# Fitting a nanobody to a bacterial DUF1993 protein

A tyrosine on one of the target's helices marks this site, with charged helix residues and a stretch of loop nearby. The target is a bacterial DUF1993 domain-containing protein, possibly one domain of it, and the binder is a nanobody.

Target sequence: MTLSMYQASVPVFLRALSNLQHVLRKGEAHAEARKYDPTLLLQGRLTVDMLPLTRQVQIATDMAKNGCARLAGVDPLKFEDNETSFAELHARIDRAVEYIKSFKAAQIDGSETRAVTIKTRSGEQHFEGEGYLLHFVIPNLFFHCTTAYAILREAGADLGKIDFIGKS

Starting nanobody: EVQLVESGGGLVQPGGSLRLSCTTSTSLDTIFVMGWYRQAPGKQRELVASILHHGNTDYADSMKGRFTISRDNARNTVFLEMNNLTTEDTAVYYCNAQIFNRRGSLDSYWGQGTQVTVSS

Computed backbone of the complex, before any changes:
Amino acid sequence: MTLSMYQASVPVFLRALSNLQHVLRKGEAHAEARKYDPTLLLQGRLTVDMLPLTRQVQIATDMAKNGCARLAGVDPLKFEDNETSFAELHARIDRAVEYIKSFKAAQIDGSETRAVTIKTRSGEQHFEGEGYLLHFVIPNLFFHCTTAYAILREAGADLGKIDFIGKS
Amino acid sequence: EVQLVESGGGLVQPGGSLRLSCTTSTSLDTIFVMGWYRQAPGKQRELVASILHHGNTDYADSMKGRFTISRDNARNTVFLEMNNLTTEDTAVYYCNAQIFNRRGSLDSYWGQGTQVTVSS
């Protein structure tokens, strides 16, 4: 046994958010190089029924932020969904990172069987901490990070898989 | 704007106890750090205790074991329970809230303060 709940969550979340900031910086640089308002990218979506870039980033940060809190057995710190610029999206990620870093390993380790309840549009979903982390938080975090990447790449940003995964 | 209102200060004899309250105009679930600070005459304002959103607390060394910070989310209130007070605890006590702003920094909000006087 070599992987704790903390090691499977906090470092993974922090790395994913750092890579998301890198991807966003390259997207913004693309708009700047093409001499158009980068806020136009915030409205981009892969198709009509998928959420725009701003919402993808907001949800990605919430998955990490809220995942961390719920594994620790607390209700998450609330963030408003009001970003209108790349600078504000970066600031949102920075706030989530600072919040996530404030948790101690002792708050999260041992959470494998901790009851986690979340409220969704269809009612309450009930998990234990391990299932919550592995089957809800991590897949959703990377789904939204990947979708943000894909929106920017489709818009012409100079992005490859290394930008998304980061260097080890 | 976030408003903080302290109450519960007053005159107490050495060895006595007081409970300070700080009620916020916004939900505690939006506040990253709540804290109590104090300023004695001729001294600089100093941290007494703080509590993070997720419940972790921190205390100045001289307050450990005598003071307890706690929060009640339903009442938007943070408390400081002070026991075994001495004349050296005489000060104005200020409530502080630290909230993330849209630029990613922490903004501090302060109450007006409540006087605690410990004397026989």

That tyrosine is the target's Y99. Numbering runs sequentially along each chain, without an antibody scheme. Every edit is in the binder and is made on the best design so far. All structures and binding effects here come from calculation, not experiment.

## 1. D29R, L52P and R103K

In CDR1, D29 has a salt bridge and a backbone hydrogen bond with target K78. L52 (CDR2) only grazes target S102, and R103 (CDR3) target A91. What happens when all three change?

Prediction: Affinity is much lower, and the model finds no reliable pose. Arginine may repel K78 and proline may distort CDR2, but the effects cannot be separated.

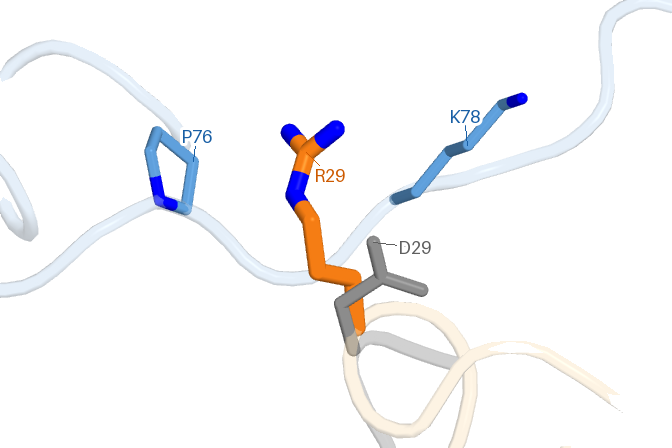
D29R near target P76 and K78, with the old side chain gray, the new one orange and target residues blue. In every panel, a dashed line is a polar contact in that particular model; the text counts only contacts that most of the models share.

## 2. H53Q and N56W

In CDR2, H53 lies against target P76, L77 and Y99 and hydrogen-bonds to Y99, while N56 bonds to target Q107. How do glutamine and tryptophan fare?

Prediction: The modelled interface deteriorates. Q53 keeps L77 and Y99 and trades P76 for a hydrogen bond to the target's D75 backbone. W56 rests on target K104 and Q107 without the old bond. Binder T30 gains target K78, and binder H54 loses target V74. This mixed exchange points to no clear cause.

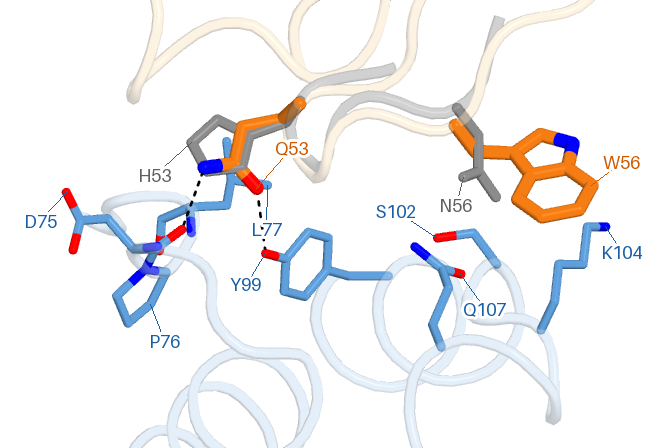
H53Q and N56W with target D75, P76, L77, Y99, K104 and Q107.

## 3. D29I and H54L

D29 pairs with target K78. H54, in CDR2, touches target V74 and F103 and hydrogen-bonds to S102 and Q107. What do hydrophobic side chains do here?

Prediction: Binding is expected to weaken greatly, with no trustworthy pose. Neither side chain can form hydrogen bonds, so lost polar pairing is a plausible cause.

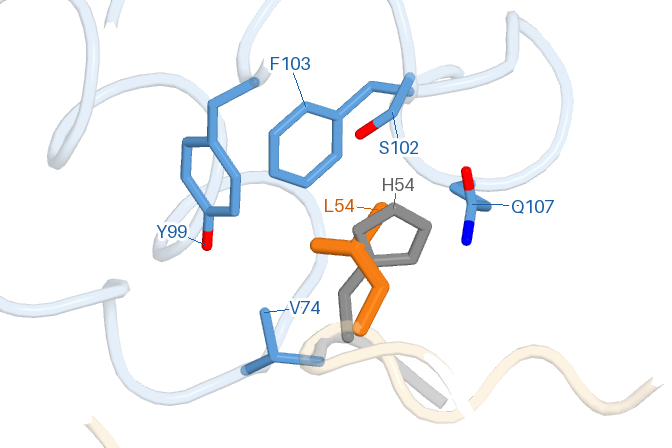
H54L among target V74, Y99, S102, F103 and Q107.

## 4. N56D, F100Y and G104R

N56 bonds to target Q107. In CDR3, F100 sits against target L77, R95 and E98, and G104 skims target A91 and R95. What follows from two new charges and a hydroxyl?

Prediction: The modelled interface deteriorates sharply, and placement becomes uncertain. The hydroxyl may fit poorly, or arginine may crowd and repel R95.

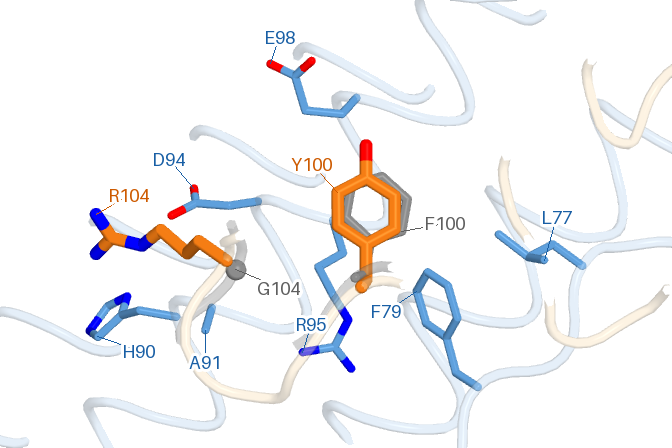
F100Y and G104R near target L77, A91, R95 and E98.

## 5. F100V, R102T and G104Y

F100 covers target L77, R95 and E98, while G104 is lightly engaged. Binder R102 forms a salt bridge with target E88 and bonds to the backbone of target N82. How does this reshaped CDR3 do?

Prediction: The variant is expected to bind far more weakly and has no dependable pose. Valine lacks the ring's broad surface, and threonine lacks arginine's reach and charge. Either could matter.

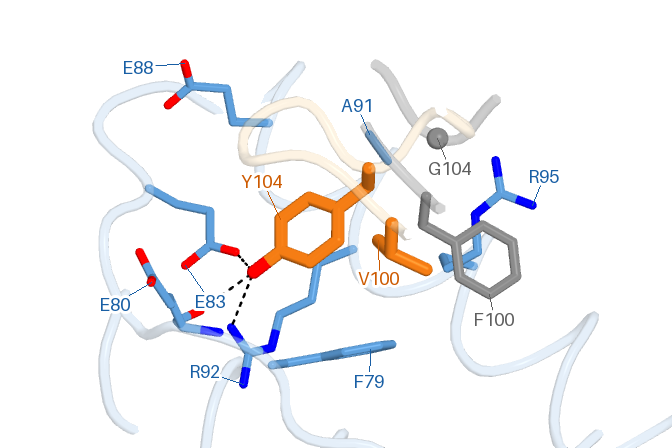
G104Y and F100V near target F79, E88, A91 and R95.

## 6. D29S and H53Q

D29 holds target K78 by charge and through the backbone, and H53 meets target P76, L77 and Y99. What about neutral, polar replacements?

Prediction: Affinity is higher, and this becomes the best design so far. S29 keeps only the backbone bond to K78, so the salt bridge appears dispensable. Q53 retains L77 and Y99 and reaches the target's D75 backbone, while binder H54 loses target V74. The flexible amide may suit this loop edge, though Q53 also appears in step 2 and cannot take sole credit.

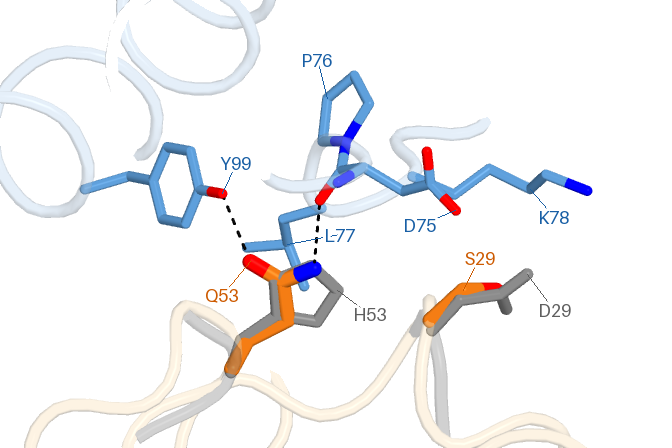
H53Q and D29S with target D75, P76, L77, K78 and Y99.

## 7. T30D and N56W

T30, in CDR1, brushes target L77 and K78, and N56 bonds to target Q107. What comes of an acid and a large ring?

Prediction: The pair is expected to weaken binding markedly. D30 stays peripheral, W56 lies on target K104 and Q107, and binder S29 loses its backbone bond to K78. CDR1 may have shifted, but that need not explain so large a drop.

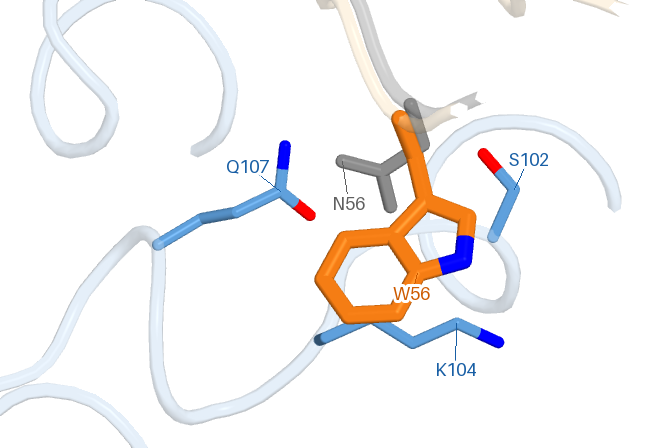
N56W beside target S102, K104 and Q107.

## 8. S29Y, F100K and N101L

S29 bonds to the backbone of target K78, F100 contacts target L77, R95 and E98, and N101 just reaches R95. How is this trio received?

Prediction: Affinity falls a long way, and no convincing pose emerges. Lysine at 100 removes an aromatic face and may bring positive charge near R95, one possible cause among several.

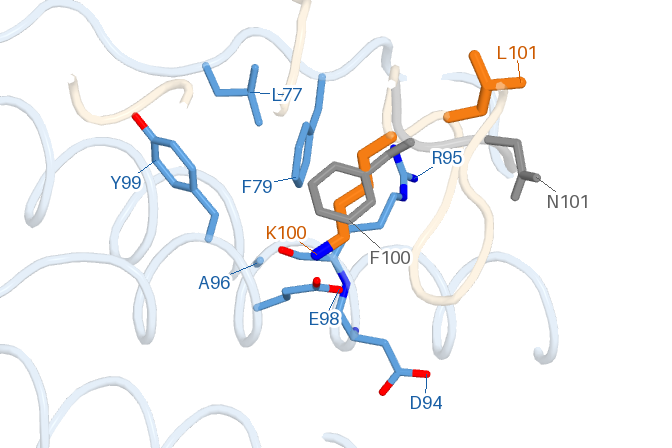
F100K and N101L, laid onto the earlier design's pose, near target L77, R95, E98 and Y99.

## 9. L28I and N56W

L28, in CDR1, has no lasting contact with the target, while N56 bonds to target Q107. What does this pairing do?

Prediction: The modelled interface deteriorates badly. I28 stays out of contact, W56 again meets target K104 and Q107, and binder S29 again loses its bond to target K78. Branching close to the backbone could alter CDR1's shape, although the contacts leave the cause open.

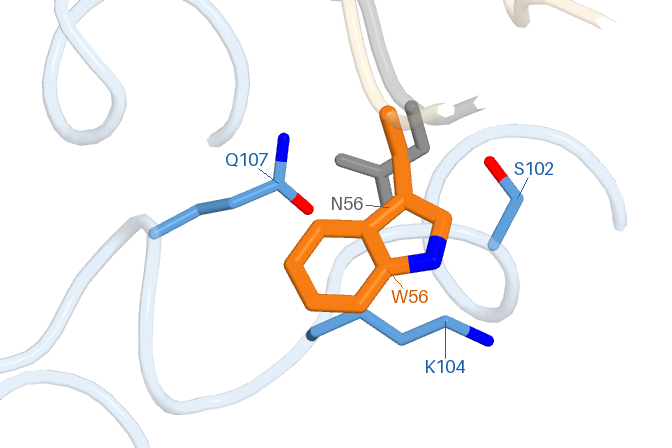
N56W with target S102, K104 and Q107.

## 10. T30I, F100Y and R103G

T30 grazes target L77 and K78, R103 grazes target A91, and F100 spans target L77, R95 and E98. What is the effect of changing them together?

Prediction: This design is expected to bind much more weakly. I30 and G103 remain marginal, but Y100 keeps only R95, and binder F32 also loses L77 and E98. The extra hydroxyl may unsettle a patch that both rings share.

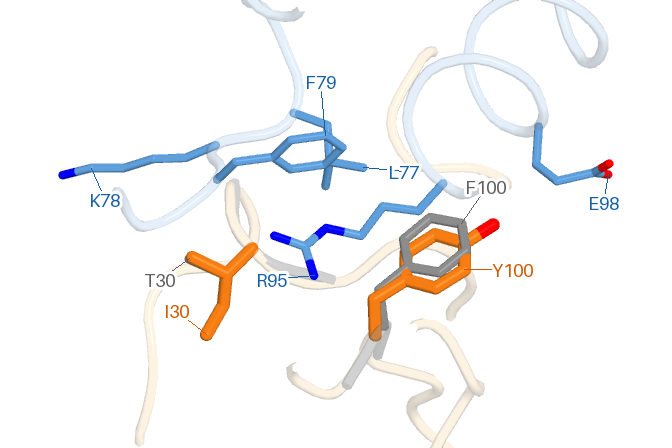
F100Y and T30I with target L77, K78, R95 and E98.

## 11. Q53R, N56L and F100L

Q53 bonds to target Y99 and the D75 backbone, N56 bonds to target Q107, and F100 leans on target L77, R95 and E98. How do an arginine and two leucines compare?

Prediction: Affinity is far lower, with no settled pose. Arginine may be too long for glutamine's niche, and leucine offers neither an amide nor a flat ring.

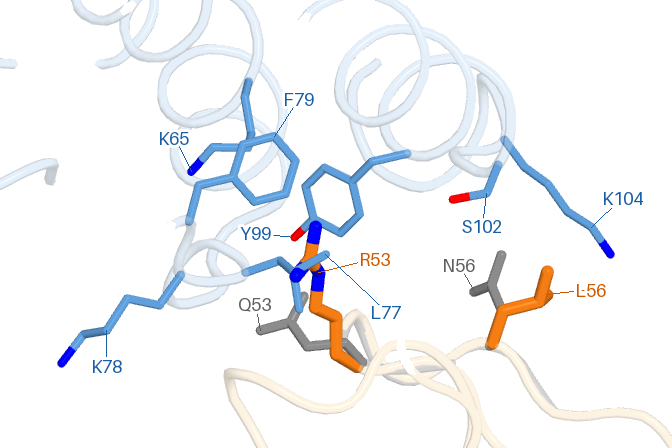
Q53R and N56L, laid onto the earlier design's pose, near target L77, Y99, S102 and K104.

## 12. L52K and N56W

L52 hardly reaches target S102, and its CDR2 neighbor N56 bonds to target Q107. What if they become lysine and tryptophan?

Prediction: The edits are expected to strengthen binding, and both are carried forward. K52 settles against S102, W56 covers target K104 and Q107, and binder R102 swaps packing for another hydrogen bond with target N82. Lysine's long stem may complement the ring. Given steps 2, 7 and 9, W56 seems to depend on its companions.

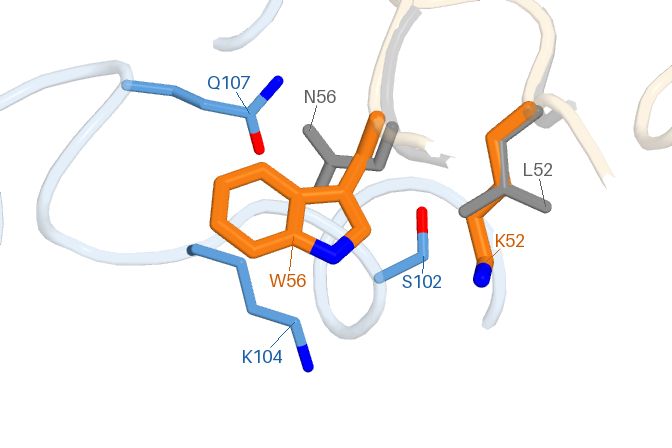
N56W and L52K beside target S102, K104 and Q107.

## 13. T30I and F100Y

T30 now rests against target K78, and F100 still meets target L77, R95 and E98. How do these edits behave alongside the new CDR2?

Prediction: Binding is expected to be much weaker, and the pose is unreliable. This echoes step 10 with binder R103 intact, casting suspicion on the hydroxyl at 100, though I30 is present both times.

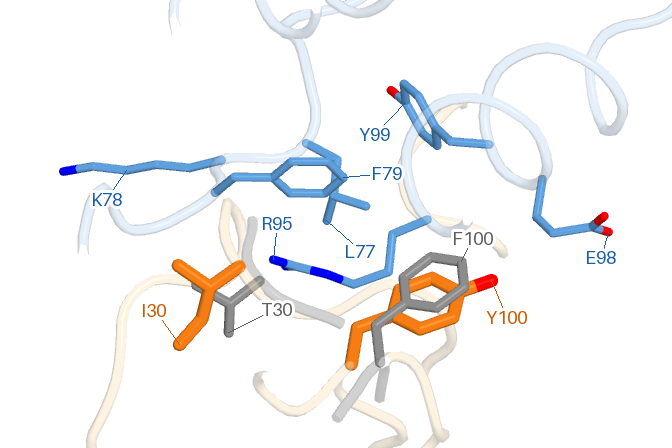
F100Y and T30I near target L77, K78, R95, E98 and Y99.

## 14. I31G and F32V

In CDR1, I31 makes glancing contact with target L77, and F32 lies across target L77, E98, Y99 and S102. What do smaller residues do?

Prediction: The modelled interface deteriorates severely and has no credible pose. Valine probably cannot fill the ring's space beside Y99, and glycine may loosen the loop.

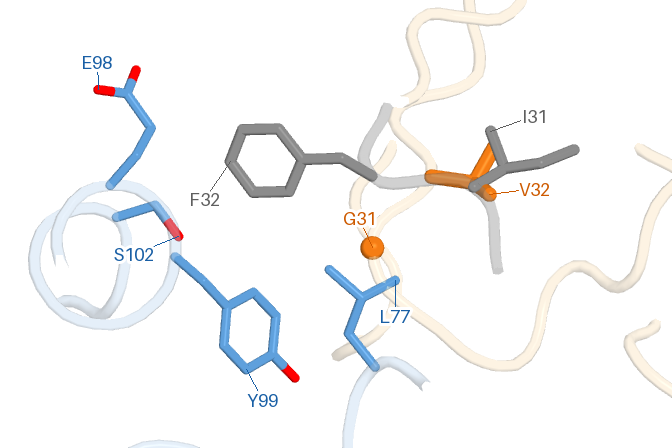
F32V and I31G, laid onto the earlier design's pose, near target L77, E98, Y99 and S102.

## 15. S29Y, Q53I and H54L

S29 bonds to target K78. Q53 bonds to target Y99 and the backbones of D75 and L77. H54 touches target Y99 and F103 and bonds to S102 and Q107. How does a more hydrophobic surface perform?

Prediction: Affinity drops steeply, and the binder cannot be placed with confidence. Isoleucine and leucine would leave the target's polar groups without these partners, a likely contributor.

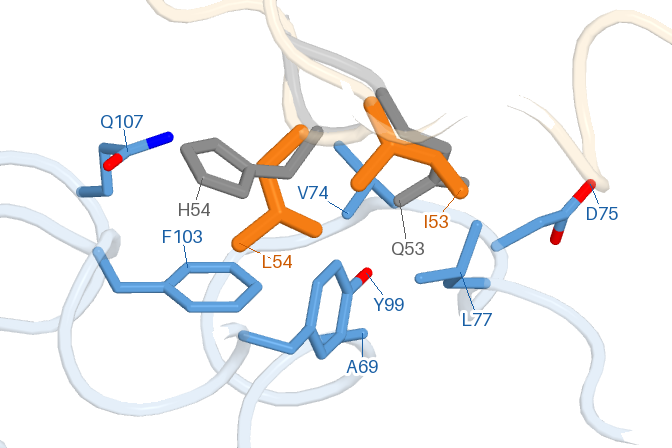
H54L and Q53I, laid onto the earlier design's pose, near target D75, L77, Y99, F103 and Q107.

## 16. Q53H and W56Y

Q53 links target Y99 with the D75 and L77 backbones, and W56 covers target K104 and Q107. What do histidine and tyrosine change?

Prediction: The variant is expected to bind far more weakly. H53 keeps Y99 and regains target P76 but lacks the backbone bonds. Y56 reaches only K104, and binder H54 loses Y99. Fewer bonds and a smaller ring may both contribute.

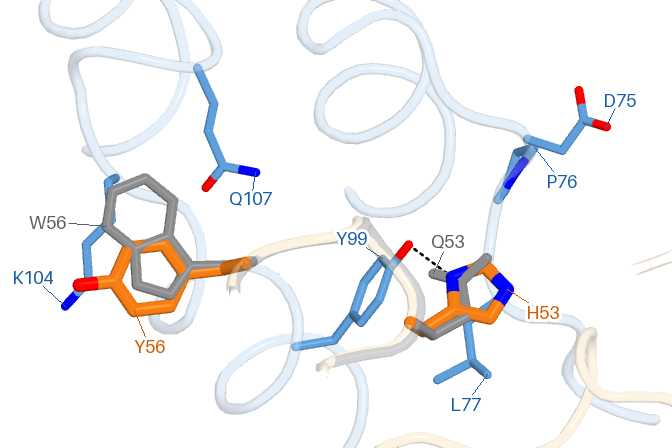
Q53H and W56Y with target D75, P76, L77, Y99, K104 and Q107.

## 17. T30D, Q98R and S105G

T30 rests against target K78, while binder Q98 and S105, in CDR3, make no sustained contact. What results from editing these three?

Prediction: Affinity is higher, and all three edits are kept. D30 only brushes target L77 and K78, and R98 and G105 stay out of contact. Binder H54 gains packing with target S102, and F100 with target Y99, although S29 loses its bond to K78. The loops may settle differently, but no single edit can be credited, and T30D fares poorly in step 7's pairing.

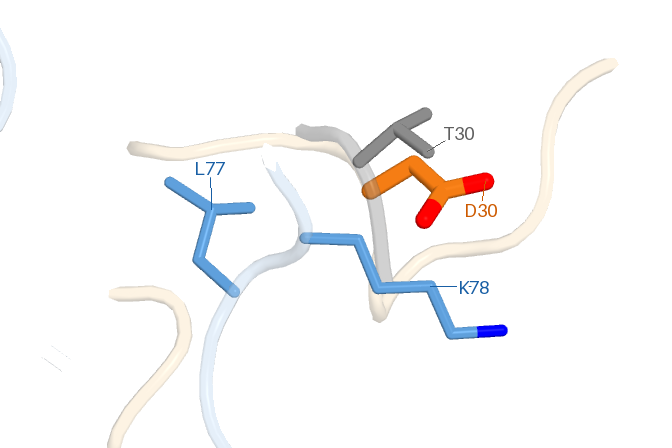
T30D beside target L77 and K78.

## What does this target want from a binder?

The best design overall comes from step 17 and carries D29S, T30D, L52K, H53Q, N56W, Q98R and S105G. It is predicted to bind far more tightly than the start, with a confidently modelled interface.

Final nanobody: EVQLVESGGGLVQPGGSLRLSCTTSTSLSDIFVMGWYRQAPGKQRELVASIKQHGWTDYADSMKGRFTISRDNARNTVFLEMNNLTTEDTAVYYCNARIFNRRGGLDSYWGQGTQVTVSS

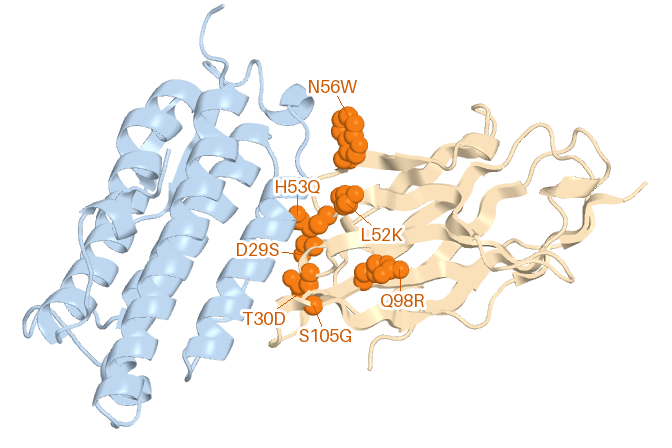
The whole final complex, with the target pale blue, the binder pale orange and side chains that differ from the start as orange spheres.

The predictions favor phenylalanines at binder positions 32 and 100, both against target E98 and Y99, with F100 also covering L77 and R95. In CDR2 they favor side chains that both pack and hydrogen-bond: Q53 for target Y99 and the D75 backbone, and H54 for target S102 and Q107. A large ring at 56, over target K104 and Q107, is favored in company with K52. Binder R102 supplies the reach and charge for target E88 and N82, whereas the original salt bridge to target K78 appears optional.

The predictions argue against aliphatic residues at 53 and 54, a smaller residue at 32, and any of the replacements tried at 100, even tyrosine. Since edits always come in groups, these preferences are inferences about combinations.